# Side-chain swaps in an antibody Fv against a DUF2249 protein

The target is a DUF2249 domain-containing protein from Emticicia.

Target sequence: MTTQQVDNILEKLGDTALLDNFTAVLHEGDLLHILYPTFTLLHYETLIEFCAEEELFFYSANNKGSFQLTLLNDPVYDGE

Starting Fv, with heavy (H:) and light (L:) chains each numbered sequentially: VH: QVQLQQSGAELVRPGTSVKISCKASGYTSSSYIMGWVKQRPGHGLEWIGDILPVVGTTNYNEKFKGKATLTADTSSSTAYMQLSSLTSEDSAVYFCATHNFITSYWGQGTTLTVSS VL: DIQMTQSSSSFSVSLGDRTTITCKASEDIFDWLAWFQQKPGNAPRLLISGASNLETGVPSRFSGSGSGKDYTLSITSLQTEDVATYYCQQYLSPPFTFGGGTKLEIK

Modelled complex:
């Protein structure tokens, strides 16, 4: 992800519930990480809709009891 | 190298406002949170609030709502804190600090003196 | 809001001794705790992140431990440069509150 794409994604996320109750954000190469103390059903519903509309992929991990969301744009499979 | 440079010391009168700046450099993107911390001599550290500059979303400690207003200008990589209706209780050192998944970088501090 | 309590405001300790500074959270913070050292006239310096992760350049005589609500900063073999005020901070969720601080003094 470019810096401009990350900024655009964050601006669009700012209009959604996905930027409610988050702890931190981190842009790392092709990945945008968002950390949440608790990830709710509303977050999940919003995430699915957002990623479908923006053509983004996501995955998640537990990071010391927090929910770490990772967004990415160009997975290896996009070339299909 | 991430660095935070704050504006210089301020000496102001009660009832006025002041705006403190914090310029961030060394970040590869604007996806960082800028926090602000108050320290009075002998009173420890108080978290005032933070801002996500790219969106403008803010969180405030309830204690500082109405006192502090956080803004940011992403084109200059500079965050601002305005303190209003100043009293002697607002005389303190104010720090900006970033949170980027744990890494905490701090500005040098800005001393505010509210003198009658 | 999550409250952070450092029950001791100051300690007097002899050089070379071990000392322990404690921090209690009002609810579980899941090791999202940082320890800072601050000397007069300076910004706070990060010592420990994630309750136990020693930051680069911090002497190995510093260590962090604890879990849940109860956390501890330990300094073994106290040195003169360790005279400072120490703060804990939770960074699980806003507001990212600090403990009241513990000032470490030499006897």
């Amino acid at each position: 992800m470019t810096t401009q794409q990350v900024d655009n994604i964050l601006e669009k996320l700012g209009d959604t519930a996905l930027l409610d109750n988050f702890t931190a954000v981190l842009h790392e190469g092709d990945l945008l990480h968002i950390l949440y103390p608790t990830f709710t059903l509303l977050h999940y519903e919003t995430l699915i809709e957002f990623c479908a509309e923006e053509e983004l992929f996501f995955y998640s991990a537990n990071n010391k009891g927090s929910f770490q969301l990772t967004l990415l744009n160009d997975p290896v499979y996009d070339g299909e | 190298q991430v660095q935070l440079q704050q504006s210089g010391a301020e000496l102001v009168r009660p009832g006025t406002s002041v705006k403190i700046s914090c310029k961030a450099s060394g970040y590869t993107s604007s996806s960082y949170i800028m926090g602000w911390v108050k320290q009075r001599p002998g009173h420890g550290l108080e978290w005032i609030g933070d801002i996500l500059p790219v969106v403008g979303t803010t969180n405030y400690n309830e204690k500082f709502k109405g006192k502090a207003t956080l803004t940011a200008d992403t084109s200059s990589s500079t965050a601002y804190m305005q303190l209003s209706s100043l009293t002697s209780e607002d005389s303190a050192v104010y720090f900006c600090a970033t949170h980027n998944f744990i890494t905490s970088y701090w500005g040098q501090g800005t001393t505010l003196t509210v003198s009658s | 809001d999550i409250q952070m309590t450092q029950s001791s405001s100051s300690f007097s300790v002899s050089l070379g001794d071990r000392t322990t500074i404690t921090c209690k959270a009002s609810e579980d913070i899941f090791d999202w705790l940082a320890w800072f050292q601050q000397k007069p006239g300076n910004a706070p310096r990060l010592l420990i992140s994630g309750a136990s992760n020693l930051e680069t350049g911090v002497p190995s005589r510093f260590s962090g431990s604890g879990s849940g609500k109860d956390y501890t900063l330990s300094i073994t073999s106290l040195q003169t440069e360790d005279v400072a005020t120490y703060y804990c901070q939770q960074y699980l969720s806003p507001p990212f509150t600090f403990g009241g601080g513990t000032k470490l003094e030499i006897k």

All structures and binding effects here are computed predictions, not experimental findings.

## Round 1: H:p.Asn100Asp/L:p.Leu92Phe

In the starting design, H:Asn100 of CDR-H3 rests against target Leu26, while L:Leu92 of CDR-L3 grazes target Thr23, Pro37 and Ser66. With both swaps, predicted affinity is higher, and this becomes the working design.

H:Asp100 only brushes target Val25, and L:Phe92 adds a faint contact with target Gly65. These contacts don't explain the gain, and neither swap can be credited alone.

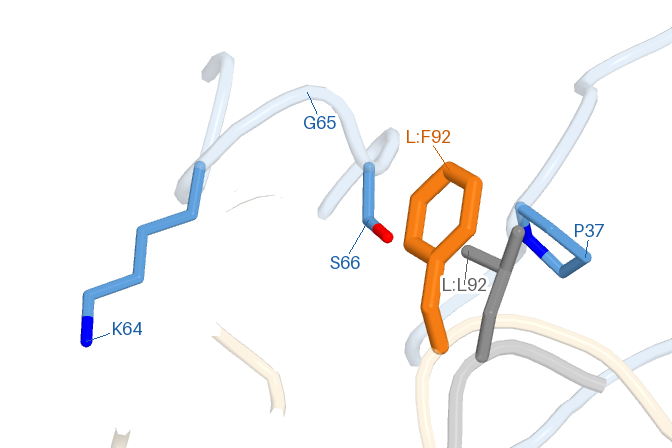
L:p.Leu92Phe beside target Pro37, Lys64, Gly65 and Ser66, with the old side chain gray, the new one orange and the target residues blue. Each close-up shows one of several predicted models, with close polar atoms joined by dashes; only those that persist from model to model count as bonds in the text.

## Round 2: H:p.Phe101Leu/L:p.Phe92Ile

H:Phe101 of CDR-H3 lies across the target's strands, on Ala24, Val25, Leu26, His33, Leu35 and Gln68, whereas L:Phe92 has only glancing contacts. The computed call on this pair is strongly unfavorable.

H:Leu101 keeps just target Ala24, Leu26 and Leu35, L:Ile92 stays peripheral, and H:Thr57 loses target Phe22. Leucine probably cannot cover the surface a flat ring does, though the other swap may contribute.

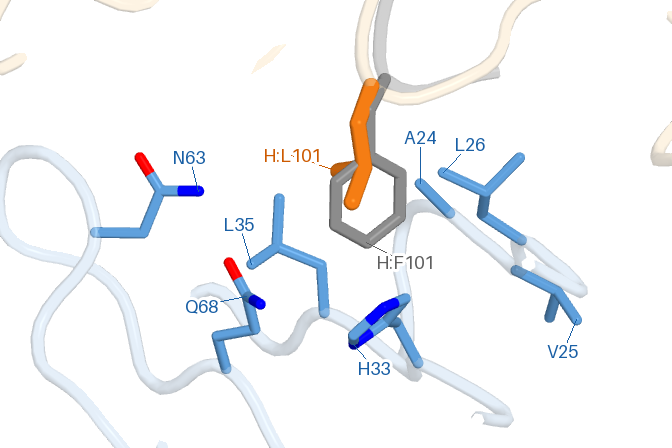
H:p.Phe101Leu among target Ala24, Val25, Leu26, His33, Leu35 and Gln68.

## Round 3: H:p.Val55Ile

H:Val55 of CDR-H2 sits against target Leu10, in a helix, and Leu19, in a loop. Given isoleucine, predicted binding drops sharply.

The variant cannot be placed reliably on the target. Since isoleucine is just one carbon larger, space here may be tight.

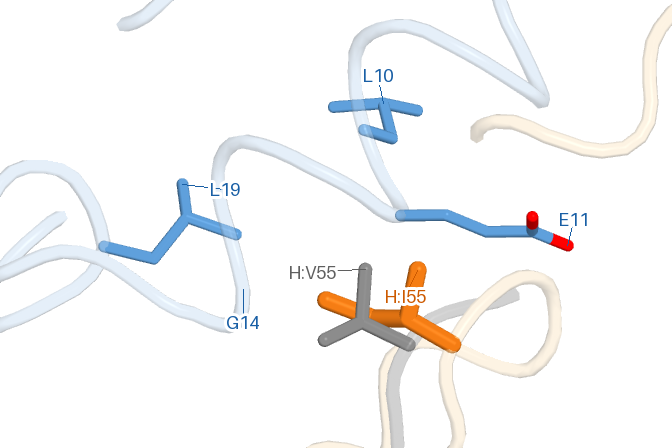
H:p.Val55Ile near target Leu10, Glu11, Gly14 and Leu19.

## Round 4: H:p.Ser29Lys

H:Ser29 of CDR-H1 skims target Thr3 and His27. Putting lysine here is expected to yield a looser binder.

H:Lys29 hydrogen-bonds to the backbone of target His27, but H:Ile33 and H:Thr57 both lose target Phe22, and H:Phe101 loses target His33. The new bond seems to come at the price of more useful packing elsewhere.

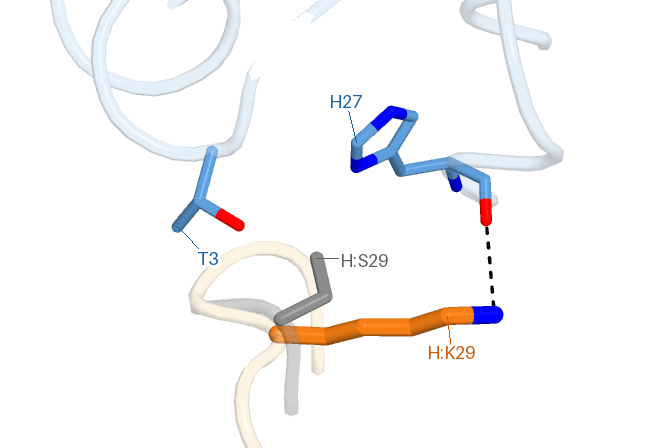
H:p.Ser29Lys with target Thr3 and His27.

## Round 5: H:p.Leu52Phe

H:Leu52 of CDR-H2 leans on target Phe22. The phenylalanine variant's affinity is estimated to be lower than the working design's.

The ring keeps target Phe22 and also reaches Leu10, Leu19 and Val25. Meanwhile, H:Val55 trades target Leu10 and Leu19 for Gly14, H:Ser29 gains target Thr3, and H:Ser30 now bonds to target Asp7 through its own backbone. The added bulk may displace neighbors, so a wider reach need not mean a better fit.

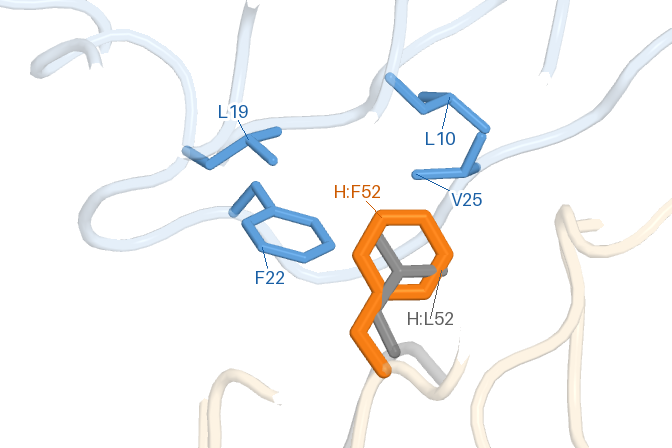
H:p.Leu52Phe among target Leu10, Leu19, Phe22 and Val25.

## Round 6: H:p.Val55Ser

This swap puts a small polar residue where H:Val55 meets target Leu10 and Leu19. Modelled affinity comes out higher, and the serine joins the working design.

H:Ser55 only grazes target Leu10, Glu11, Gly14 and Leu19, but H:Thr57 gains target Leu19 and H:Ser29 settles against target Thr3. H:Thr28 loses its backbone hydrogen bond to that threonine, and H:Ser30 switches to a backbone bond with target Asp7. Together with round 3, this suggests that a smaller side chain lets the loop seat more comfortably.

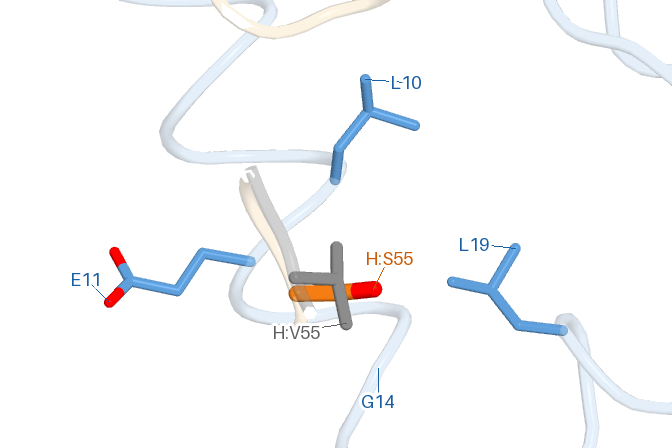
H:p.Val55Ser near target Leu10, Glu11, Gly14 and Leu19.

## Round 7: L:p.Asp31Glu

L:Asp31 of CDR-L1 makes marginal contact with target Lys64. For the longer acid, the predicted effect on binding is neutral, and the swap is not kept.

L:Glu31 is just as marginal. The opposite charges form no salt bridge in either model, which may be why the extra reach changes little.

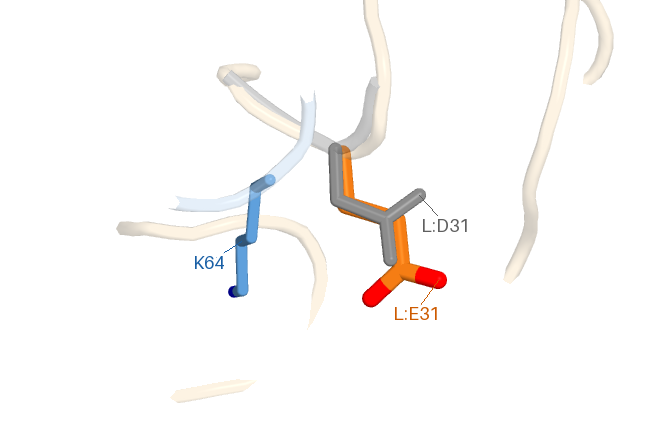
L:p.Asp31Glu beside target Lys64.

## Round 8: L:p.Phe30Tyr/L:p.Pro94Thr

L:Phe30 of CDR-L1 covers the target's Lys64–Gly65 loop, and L:Pro94 of CDR-L3 rests on target Thr23. Given both swaps, computed binding stays level, so the working design is unchanged.

L:Tyr30 covers the same loop residues. L:Thr94 has no lasting contact, while L:Ser93 gains target Pro37. Keeping a ring probably preserves the loop packing, and the other changes may offset each other.

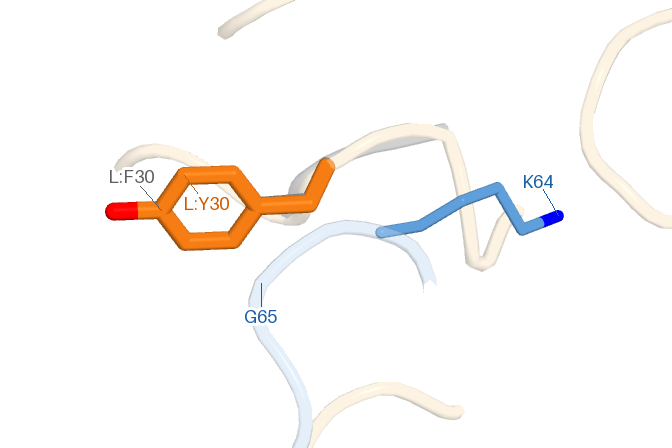
L:p.Phe30Tyr against target Lys64 and Gly65.

## Round 9: L:p.Phe30Gln/L:p.Ser93Tyr

L:Phe30, on target Lys64 and Gly65, now changes together with L:Ser93 of CDR-L3, which brushes target Pro37. The pair is predicted to yield a much looser binder.

L:Gln30 keeps target Lys64 and hydrogen-bonds to the Gly65 backbone, and L:Tyr93 presses against target Pro37. However, L:Trp32 loses target Asn63 and its bond to the Lys64 backbone, and H:Thr57 loses target Phe22. Those losses plausibly outweigh the gains, though either swap could cause them.

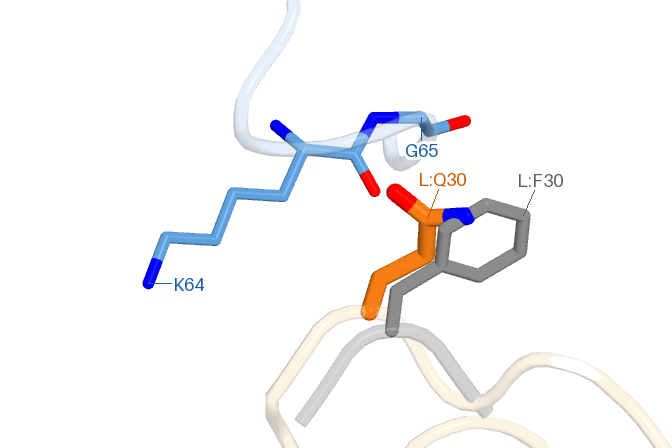
L:p.Phe30Gln against target Lys64 and Gly65.

## Round 10: H:p.Phe101Val/L:p.Phe92Gln

H:Phe101 spans the target's strands, while L:Phe92 skims target Thr23, Pro37 and Lys64 through Ser66. This variant's affinity is estimated to be lower than the working design's.

H:Val101 scarcely reaches target Ala24 and Leu26, and L:Gln92 remains peripheral. Lost ring packing is again the likely cost, but the contacts don't explain why this pair suffers less than the one in round 2.

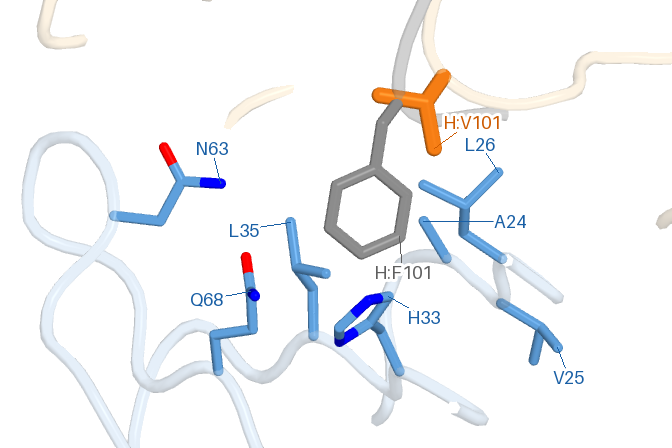
H:p.Phe101Val among target Ala24, Val25, Leu26, His33, Leu35 and Gln68.

## Round 11: H:p.Ser55Lys

H:Ser55 lies lightly against target Leu10, Glu11, Gly14 and Leu19. With lysine, predicted affinity is far lower.

No dependable binding pose emerges. Lysine could in principle pair with target Glu11, but its length probably overfills the site, in line with the isoleucine result.

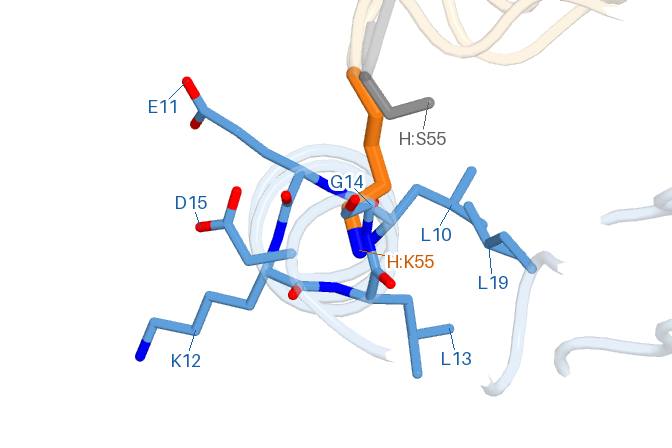
H:p.Ser55Lys, with the variant laid onto the earlier design's pose, near target Leu10 through Asp15 and Leu19.

## Round 12: H:p.Ser31Arg/H:p.Leu52Trp

H:Ser31 of CDR-H1 grazes target Val6, Asp7, Leu10, Val25 and His27, and H:Leu52 contacts target Phe22. The modelled verdict on enlarging both is strongly unfavorable.

The Fv adopts a different pose. There, H:Arg31 contacts target Gly14 and Leu19, hydrogen-bonds to the Gly14 backbone and forms a salt bridge with Asp20, while H:Trp52 stays on target Phe22. The original arrangement probably cannot hold this much bulk, and the new bonds apparently don't compensate.

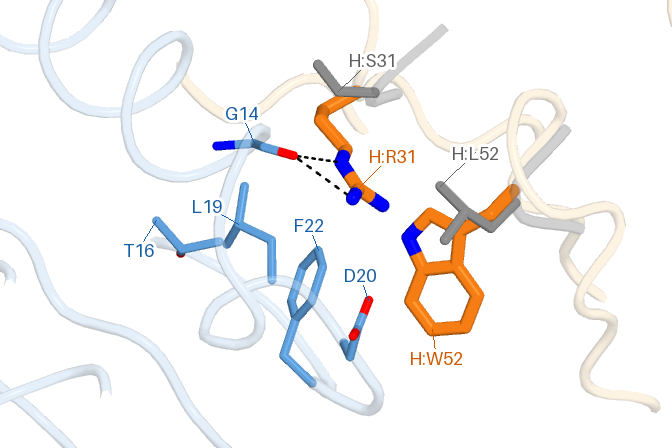
H:p.Ser31Arg/H:p.Leu52Trp, with the old binder laid onto the new pose, near target Gly14, Thr16, Leu19, Asp20 and Phe22.

## Round 13: H:p.Ile33Val/H:p.Phe101Ala

H:Ile33 of CDR-H1 sits on target Phe22 and Ala24, adjoining the strand surface under H:Phe101. With both trimmed, predicted binding drops steeply.

H:Val33 keeps only target Phe22, and H:Ala101 just brushes target Leu26. L:Pro94 loses target Thr23, although H:Ser30 gains a hydrogen bond to target Asp7. Uncovering this largely hydrophobic patch is the likely problem, with each swap's share unknown.

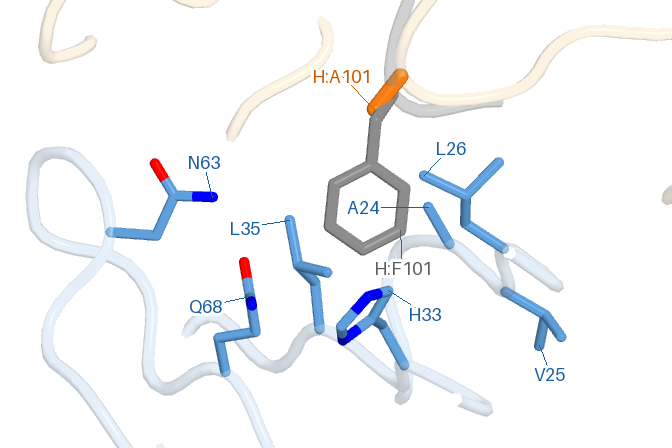
H:p.Phe101Ala among target Ala24, Val25, Leu26, His33, Leu35 and Gln68.

## Round 14: H:p.Thr57Asn/L:p.Phe96Tyr

H:Thr57 of CDR-H2 bridges target Leu19 and Phe22, and L:Phe96 of CDR-L3 meets target Thr23. These swaps are expected to yield a looser binder.

H:Asn57 retains only target Leu19, while L:Tyr96 still meets target Thr23. L:Phe30 also loses target Gly65, and L:Pro94 loses target Thr23. Threonine's methyl group may suit this nonpolar spot better than an amide, though the tyrosine hydroxyl could also be disturbing the light chain.

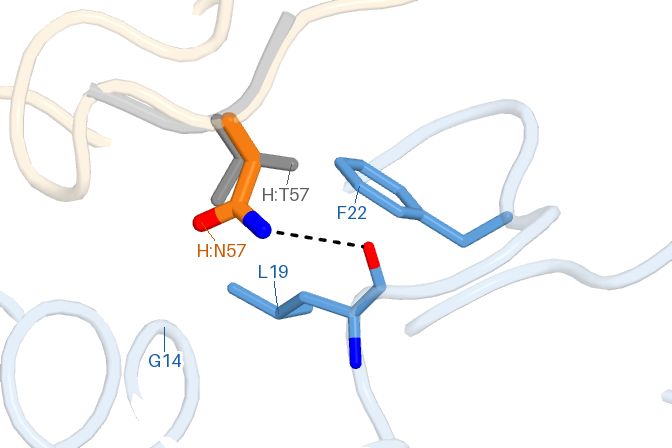
H:p.Thr57Asn near target Gly14, Leu19 and Phe22.

## Round 15: H:p.Ser55Asp/L:p.Phe30Asn

H:Ser55 skims target Leu10, Glu11, Gly14 and Leu19, and L:Phe30 covers target Lys64 and Gly65. The variant's affinity is estimated to be far below the working design's.

Its placement is too uncertain to read contacts from. Aspartate may crowd the site or repel target Glu11, and asparagine gives up the ring over the loop, so either could be responsible.

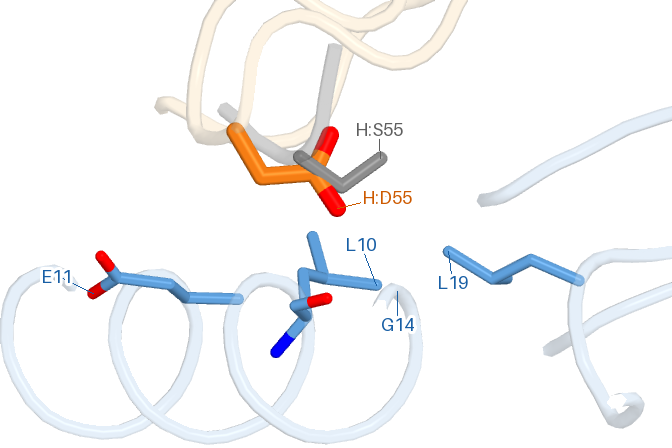
H:p.Ser55Asp near target Leu10, Glu11, Gly14 and Leu19.

## Round 16: H:p.Ser55Ile/L:p.Trp32Phe

H:Ser55 has its light contacts around target Leu10 and Leu19. L:Trp32 of CDR-L1 lies against target Leu35, Asn63 and Lys64 and hydrogen-bonds to the Lys64 backbone. The predicted consequence of swapping both is that binding worsens greatly.

The model finds no convincing pose. Phenylalanine lacks the indole NH needed for that bond, but H:Ile55 already fares badly alone in round 3, so the tryptophan's own importance remains unsettled.

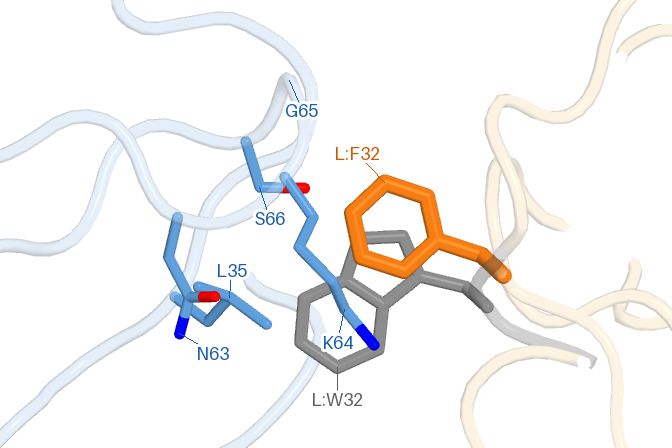
L:p.Trp32Phe, with the variant laid onto the earlier design's pose, near target Leu35 and Asn63 through Ser66.

## The resulting design

The best design overall is the one from round 6, carrying H:p.Val55Ser/H:p.Asn100Asp/L:p.Leu92Phe. Its predicted binding is far better than the starting design's, and its interface is modelled with moderate confidence.

Final sequence: VH: QVQLQQSGAELVRPGTSVKISCKASGYTSSSYIMGWVKQRPGHGLEWIGDILPVSGTTNYNEKFKGKATLTADTSSSTAYMQLSSLTSEDSAVYFCATHDFITSYWGQGTTLTVSS VL: DIQMTQSSSSFSVSLGDRTTITCKASEDIFDWLAWFQQKPGNAPRLLISGASNLETGVPSRFSGSGSGKDYTLSITSLQTEDVATYYCQQYFSPPFTFGGGTKLEIK

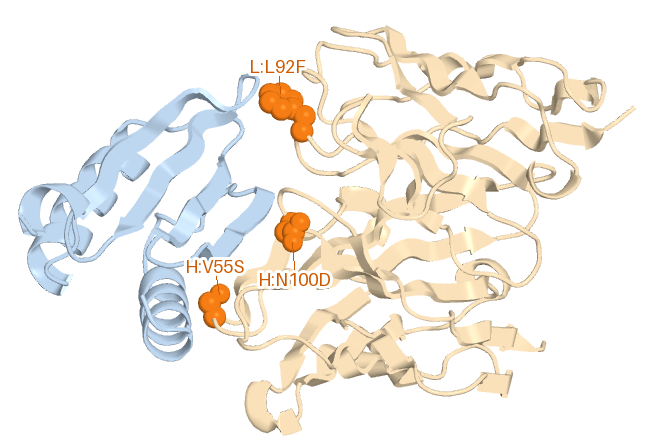
The whole final complex, with the target pale blue, the binder pale orange and the side chains that differ from the start as orange spheres.

## What this target wants from a binder

The predictions favor a broad aromatic ring at H:101, lying across the target's strands. Every variant without it fares worse, though each also carries a second swap. Around target Phe22, they favor the modestly sized packing groups of H:Ile33, H:Leu52 and H:Thr57. Along the target's helix, H:Ser29, H:Ser30 and H:Val54 supply the contacts, and H:55 does best with serine, the smallest residue tried there.

On the light chain, the favored design keeps rings at L:30 and L:32 against the target's Lys64 loop, with the tryptophan bonding to its backbone and tyrosine apparently tolerated at L:30. L:Pro94 and L:Phe96 cover target Thr23, and L:31 accepts either acid. H:Asp100 and L:Phe92 are supported only as a pair.

The predictions argue against larger or charged residues at H:55, aromatic bulk at H:52 and lysine at H:29. More generally, they disfavor gaining a hydrogen bond or salt bridge at the expense of existing packing.